# Side-chain substitutions in a minibinder against a GST C-terminal domain-containing protein

The target was a GST C-terminal domain-containing protein from Rubrobacteraceae, and the sequence used may represent just one domain. Its site was mostly helical, with aromatic and small side chains flanked by charged ones.

Target sequence: MASADDNFFPTVFVASIGRERGFSEERIAEASEKLEVSLAALEDRLKGREYLVDGFSLADIAYAGNFVRLRELSESGEVSLGDYPNVAAWMERIEARESFKAAG

Starting 76-residue minibinder: SAQRAVFAAARRLARIKLEEAEEEGIDPDDIIRYLALIMRFLYAETSGEGEPSEEFMREVERRLRRLAEELRRRRR

A model of the two together, with the target as the first chain:
């Protein structure tokens, strides 16, 4: 995992609902920029892989906790998941699992 | 022992994430909400039984809150 991935939850959180939580516009903009960097790093990591490490693992599960907010950002046009096809496919693979649906 | 695995994973992940939340200014309640979602997912993966009970998830959240309080006291 690249260092840009170390703070993925806080990055997605601030980019998506930071305003509702009182974060400054500057911090929200910084989080949005960091998010693009993180998505690019994930895109590269997922090249030739189904999951982040080897088989499906806790690493994938931890990222999956952010998928709802990522999709909200994509639907609002703040992020284009089409620019990150490996990430998009990975998200779809995880979201299709019965365990993800059960967590729901 | 899926419950034991979930509690062990929750404790390790929670320590890291609660420390990050404090550094980033994120309310511990928001981190606990995120961690609870992850623990639901982990439970479903390890148990094969689908959704955890509400009682189980209340216990997970109670333990996460207790850990958050402990970490806050140690930082004072």
């Amino acid at each position: 995992m690249a260092s840009a991935d170390d703070n993925f939850f806080p990055t997605v959180f601030v980019a998506s609902i930071g305003r509702e939580r009182g974060f400054s516009e500057e911090r929200i903009a910084e989080a949005s920029e960091k998010l693009e960097v993180s998505l690019a790093a994930l895109e590269d990591r997922l090249k030739g892989r189904e999951y982040l490490v080897d088989g499906f693992s806790l690493a994938d599960i931890a990222y999956a906790g952010n998928f709802v907010r990522l999709r909200e950002l994509s639907e609002s046009g703040e992020v284009s998941l089409g620019d990150y096809p490996n990430v998009a496919a990975w998200m779809e693979r995880i979201e299709a699992r019965e365990s993800f649906k059960a967590a729901g | 022992s899926a419950q034991r695995a979930v509690f062990a994973a929750a404790r390790r992940l929670a320590r890291i994430k609660l420390e990050e939340a404090e550094e980033e200014g994120i309310d511990p309640d928001d981190i606990i909400r995120y961690l609870a979602l992850i623990m639901r997912f982990l439970y479903a993966e390890t148990s094969g039984e689908g959704e955890p009970s509400e009682e189980f998830m209340r216990e997970v959240e109670r333990r996460l809150r207790r850990l958050a309080e402990e970490l806050r006291r140690r930082r004072r």

All structures and effects on binding described here were computed, and none has been tested experimentally.

The binder's second helix supplied most of the starting interface, with F41 among the target's F56, I61, I94 and F100. Binder E24, D30 and E45 formed salt bridges with target R27, R21 and R97, respectively. Each trial introduced substitutions into the reference, the best design up to that point.

## Trial 1: R40Y and E45D

Carrying R40Y and E45D, the binder was predicted to be much weaker than the reference. Tyrosine kept the arginine's contact with target A103 and added A102. Aspartate preserved the salt bridge to target R97 and the hydrogen bond to S99, but no longer packed against that serine. These modest changes did not readily explain so large a loss.

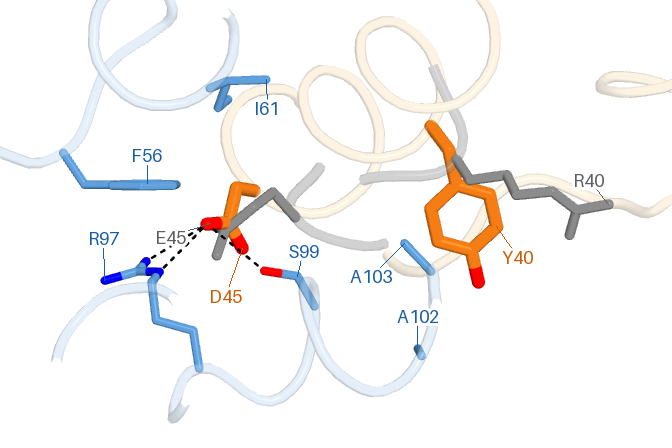
E45D and R40Y near target F56, R97, S99, A102 and A103, with old side chains gray, new ones orange and target residues blue. Dashes in these pictures mark polar contacts in a single prediction; the text goes by what most predictions agree on, which may be fewer bonds.

## Trial 2: E20A and G50P

For E20A with G50P, the computed verdict was an equivalent binder. Position 20, in the first helix, only grazed target D6 and N7, with alanine also brushing P10. Loop position 50 stayed at the fringe of target A102. Both apparently had little to lose.

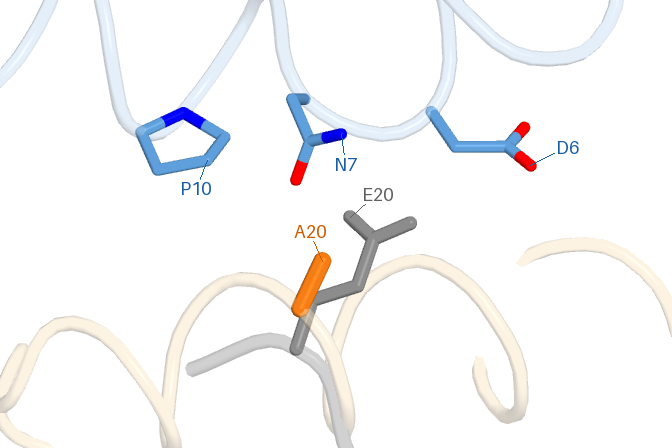
E20A beside target D6, N7 and P10.

## Trial 3: Y34I

According to the model, Y34I likely left binding unchanged. Isoleucine gave up the tyrosine's hydrogen bond to the backbone of target A62 but still packed against F9 and G65. That hydrogen bond seemed dispensable when nonpolar contact remained.

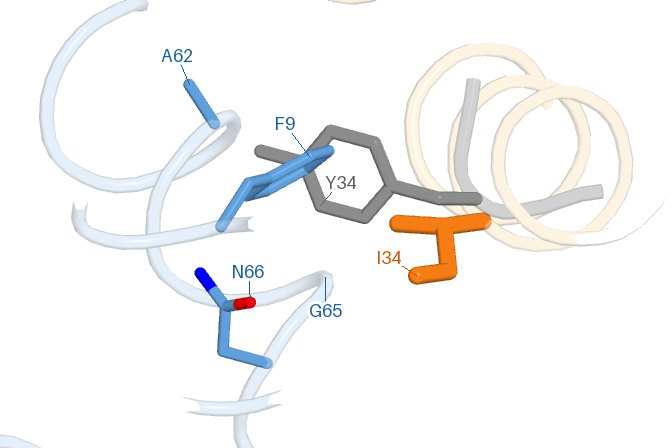
Y34I with target F9, A62, G65 and N66.

## Trial 4: I38G and R40W

After I38G and R40W, the binder showed a large loss of predicted affinity. Glycine abandoned the isoleucine's packing on target A62, and binder L37 lost contact with target G65. Tryptophan added target A102 to the existing A103 contact. Glycine could both leave a cavity and destabilize the second helix, although its share of the loss was not isolated.

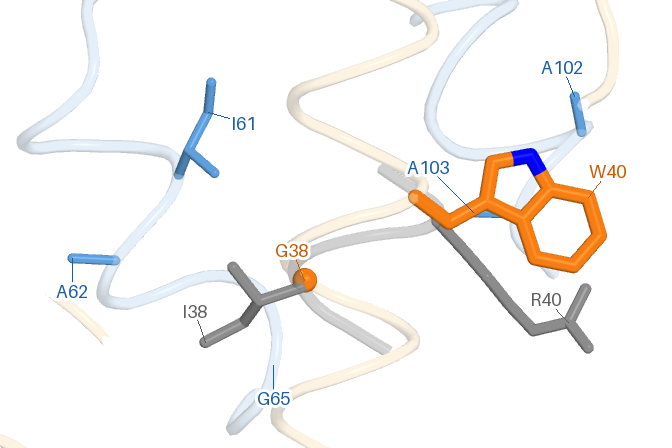
R40W and I38G near target I61, A62, G65, A102 and A103.

## Trial 5: E24Y and Y34W

With E24Y and Y34W, the binder was probably no different in affinity from the reference. Y24 lost the salt bridge to target R27, kept the backbone hydrogen bond and P10 contact, and gained packing on N7 and a hydrogen bond to target K34. W34 still covered target F9 and G65, hydrogen-bonding to N66 instead of A62. New contacts may have offset the lost ones.

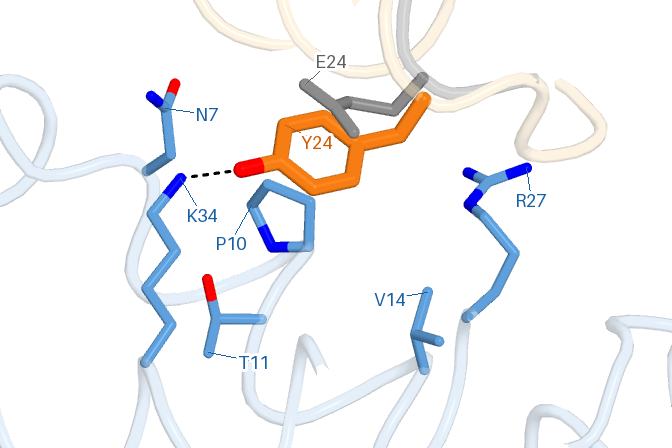
E24Y among target N7, P10, R27 and K34.

## Trial 6: E24Q and I26T

The modeled verdict on E24Q with I26T was an impaired binder. Glutamine lost the salt bridge to target R27. In the binder's loop, I26 had rested on target F9, P10 and F13, whereas the smaller, more polar threonine reached only F13. Uncovering that hydrophobic patch was a plausible cost, as was losing the charge without a replacement contact.

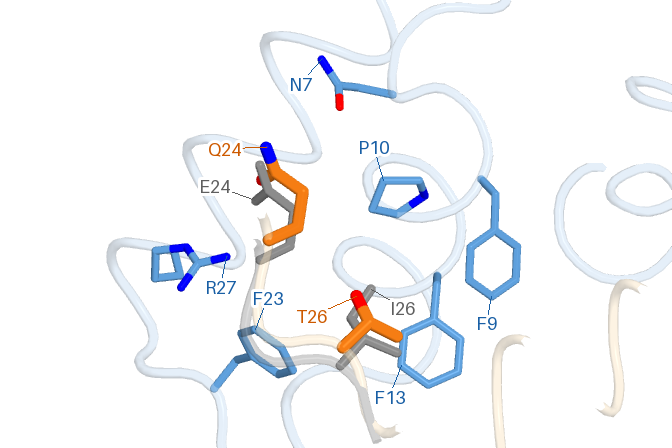
E24Q and I26T near target F9, P10, F13 and R27.

## Trial 7: L37A and R40L

The model suggested that L37A with R40L diminished binding. L37 had packed on target G65 and A103, but alanine only just reached A103. Leucine at 40 kept the arginine's contact with that residue. Such small target residues leave space for the binder to fill, and alanine was probably too short.

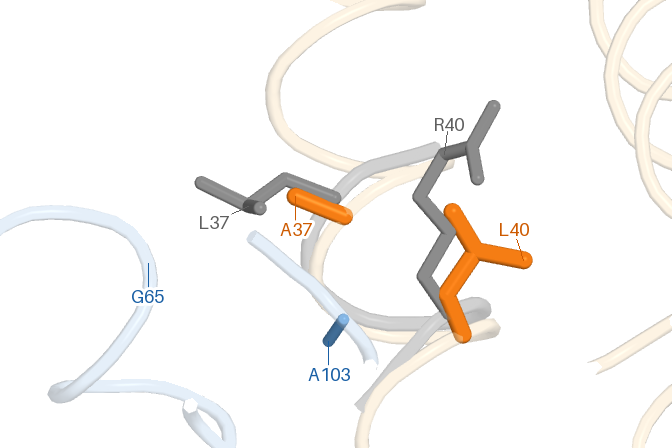
L37A and R40L opposite target G65 and A103.

## Trial 8: E20K and F41M

After E20K and F41M, predicted affinity was on a par with the reference. Lysine turned a marginal contact into a hydrogen bond with target N7. Methionine retained target I61, A64 and F100 but lost F56, I94, S99 and A103. The pocket may have tolerated a flexible hydrophobic chain, or the lysine may have compensated.

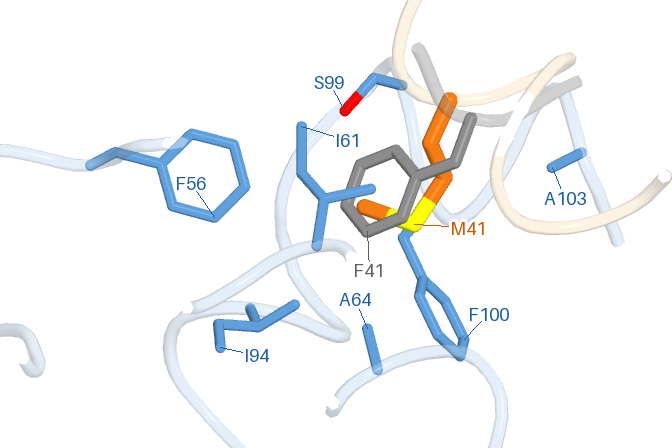
F41M in the pocket lined by target F56, I61, A64, I94 and F100.

## Trial 9: E24V and E45G

Carrying E24V and E45G, the design was expected to bind far more weakly. Valine kept target P10 and gained F23, but lost the salt bridge to R27. Glycine surrendered the packing on target F56, the salt bridge to R97 and the hydrogen bond to S99. Removing charge pairs at both ends of the interface, while putting glycine in a helix, likely explained the drop.

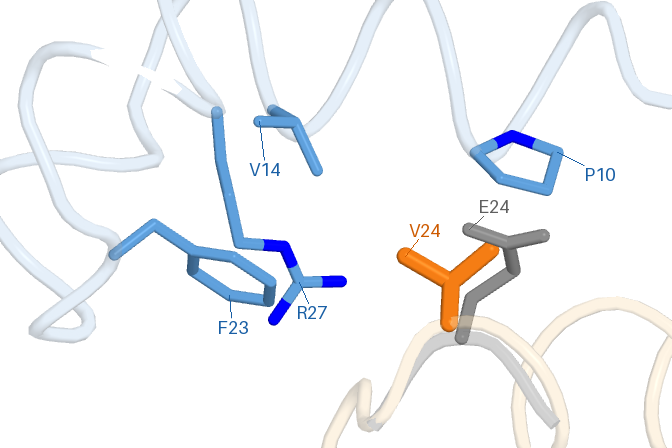
E24V beside target P10, V14, F23 and R27.

## Trial 10: G25E and E45M

G25E with E45M was computed to impair binding. Loop position 25 remained peripheral, near target F23 and now R27. Methionine packed on target F56 and I61 but lost the glutamate's bonds to R97 and S99. Hydrophobic contact seemed a poor exchange, though replacing a loop glycine might also have strained the backbone.

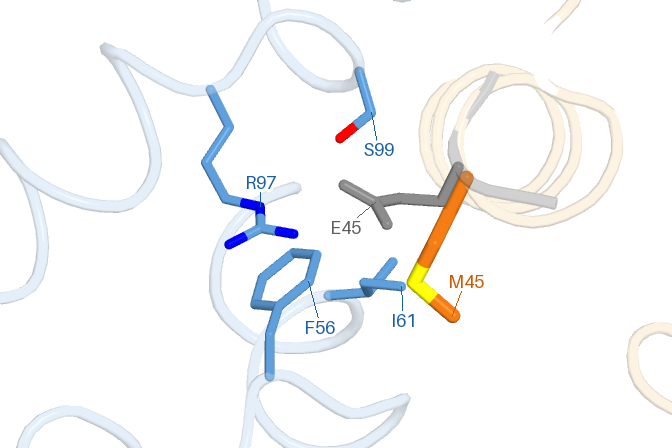
E45M with target F56, I61, R97 and S99.

## Trial 11: L37F

By the model's account, L37F likely enhanced binding. Phenylalanine kept the leucine's contacts with target G65 and A103 and extended to A64, F100 and G104, while binder R40 gained a hydrogen bond to the backbone of target A103. A flat ring evidently suited this surface, where glycines and alanines allowed a close approach. The variant became the reference.

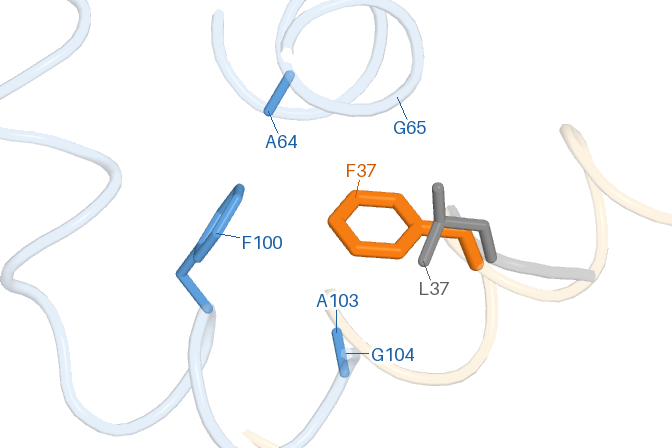
L37F against target A64, G65, F100, A103 and G104.

## Trial 12: I38Y and F41L

After I38Y and F41L, modeled affinity fell below that of the new reference. Tyrosine touched target I61 and A62, just as isoleucine had. Leucine held on to target I61, S99 and F100 but lost F56, A64, I94 and A103. Since methionine had also shed contacts here without an overall penalty, leucine's branched shape or the tyrosine's bulk may have mattered more.

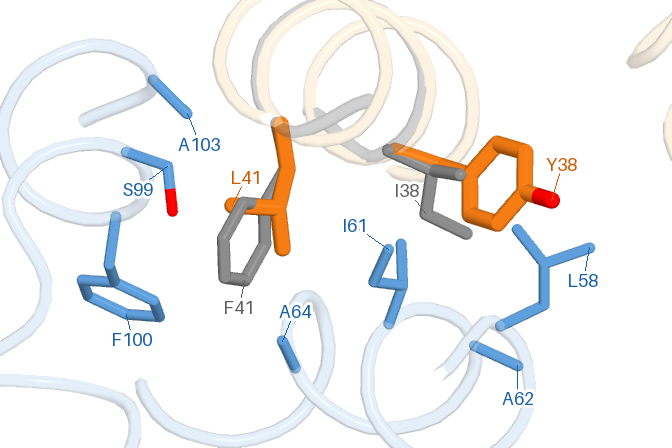
F41L and I38Y near target I61, A62, A64, S99 and F100.

## Trial 13: D30E and E51K

With D30E and E51K, the binder was probably about as strong as the reference. E30 preserved the packing on target F13 and the salt bridge to R21. Loop position 51 touched target A102 with either charge, as might be expected of a contact with a methyl group.

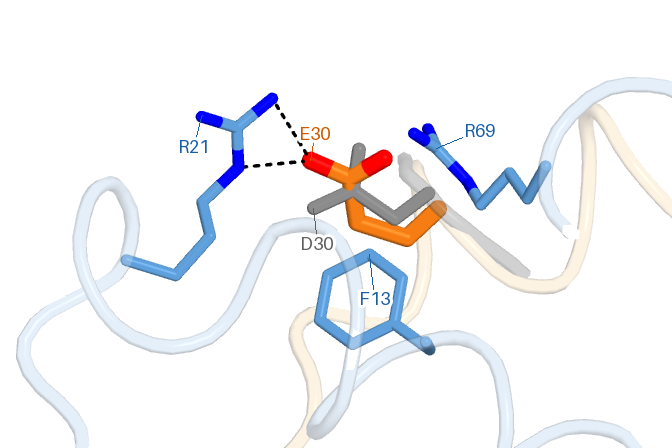
D30E with target F13, R21 and R69.

## Trial 14: E24R and F41W

For E24R with F41W, the predicted verdict was a severely impaired binder. Arginine gained a hydrogen bond to target N7, but lost the R27 salt bridge and brought positive charge close to target K34. Tryptophan kept the phenylalanine's contacts and hydrogen-bonded to target S99, while binder F37 lost target A64. Repulsion, crowding or both could have been responsible.

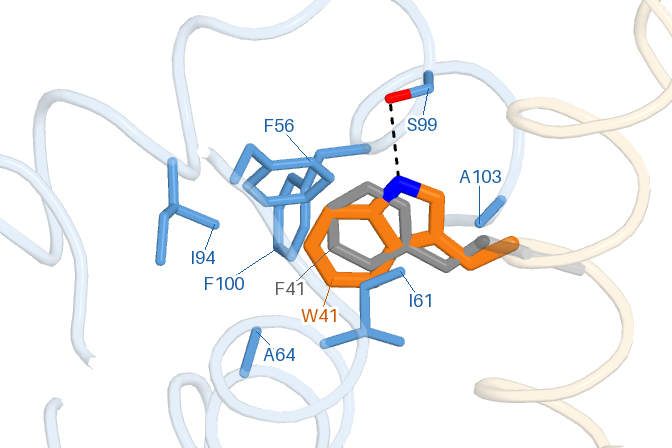
F41W among target F56, I61, A64, I94, S99 and F100.

## Trial 15: F37W and R40I

The model indicated that F37W with R40I weakened binding. Tryptophan kept most of the phenylalanine's contacts, lost target G104 and hydrogen-bonded to the A103 backbone. Isoleucine still packed on target A103 but gave up the arginine's hydrogen bond to it. The larger ring may have fitted less well, or the β-branched isoleucine may have suited the helix poorly.

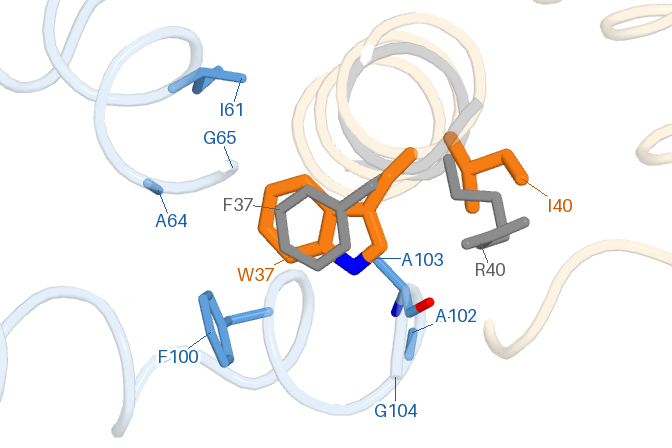
F37W and R40I near target A64, G65, F100, A103 and G104.

## Trial 16: E20I and A44L

After E20I and A44L, the binder showed a predicted gain in affinity. E20 had lain close to the like-charged target D6, and isoleucine packed against it instead. Leucine extended the alanine's contact with target S99 to A102 and A103, although binder R40 lost its hydrogen bond to the target backbone. Added packing or relieved repulsion could have helped, but alanine and lysine at 20 had brought no gain in their pairings. Both substitutions entered the reference.

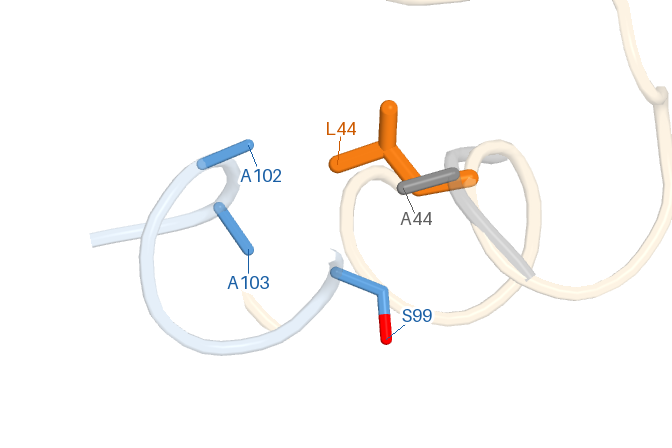
A44L against target S99, A102 and A103.

## Trial 17: D30Q and I38Y

Carrying D30Q and I38Y, the binder was predicted to be far weaker than the reference. Glutamine stayed on target F13 but exchanged the R21 salt bridge for a hydrogen bond to R69. Tyrosine again added nothing to the contacts with target I61 and A62, and binder A10 and L13 lost target L58. The earlier tolerance of glutamate at 30 hinted that charge mattered, though I38Y had now featured in both this loss and that of trial 12.

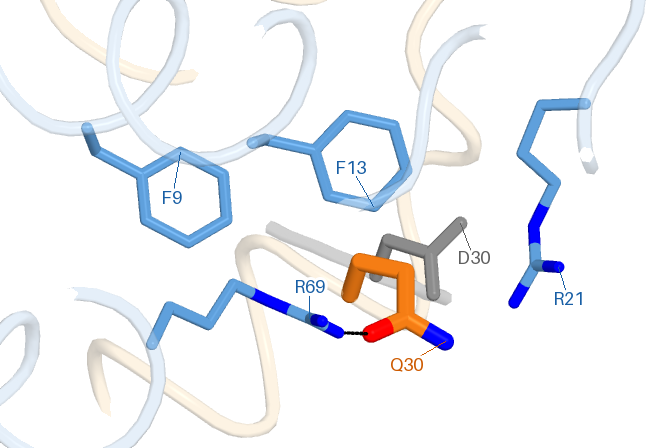
D30Q with target F9, F13, R21 and R69.

## Trial 18: E24D and Y34E

The computed verdict on E24D with Y34E was an impaired binder. The shorter aspartate kept the backbone hydrogen bond to target R27 but lost the salt bridge and the packing on P10. E34 retained target G65 while losing F9 and the hydrogen bond to A62. Isoleucine and tryptophan had both kept F9, suggesting that this position preferred a hydrophobic side chain.

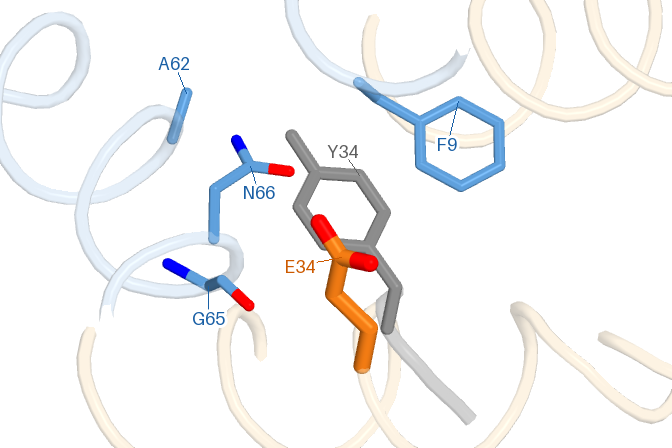
Y34E with target F9, A62, G65 and N66.

## The final design

The best design came from trial 16 and carried E20I, L37F and A44L. It was predicted to bind far better than the starting design, with a confidently modeled interface.

Final sequence: SAQRAVFAAARRLARIKLEIAEEEGIDPDDIIRYLAFIMRFLYLETSGEGEPSEEFMREVERRLRRLAEELRRRRR

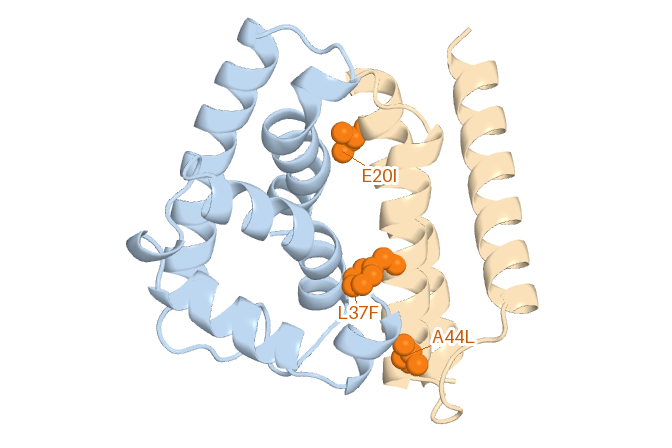
The final complex, with the target pale blue, the binder pale orange and the side chains changed from the start shown as orange spheres.

## What this target wants from a binder

The predictions favored a hydrophobic face on the binder's second helix. The clearest evidence was for phenylalanine at 37, over target A64, G65, F100 and A103. Around it, the best design had F41 in the neighboring pocket, I38 on target I61 and A62, and L44 on target S99, A102 and A103, the last introduced together with I20. Binder I26 and a hydrophobic residue at 34 covered the patch around target F9, and methionine was tolerated at 41 alongside K20.

At the edges, the predictions favored E24, an acidic residue at 30 and E45, facing target R27, R21 and R97, although tyrosine at 24 was tolerated alongside W34. Every variant that replaced binder R40 or E45 fared worse. The models also argued against glycine in the contact helix, tyrosine at 38, tryptophan at 37 or 41, polar residues at 26, glutamate at 34 and arginine at 24. These cautions all came from paired substitutions, so the individual contributions remained uncertain.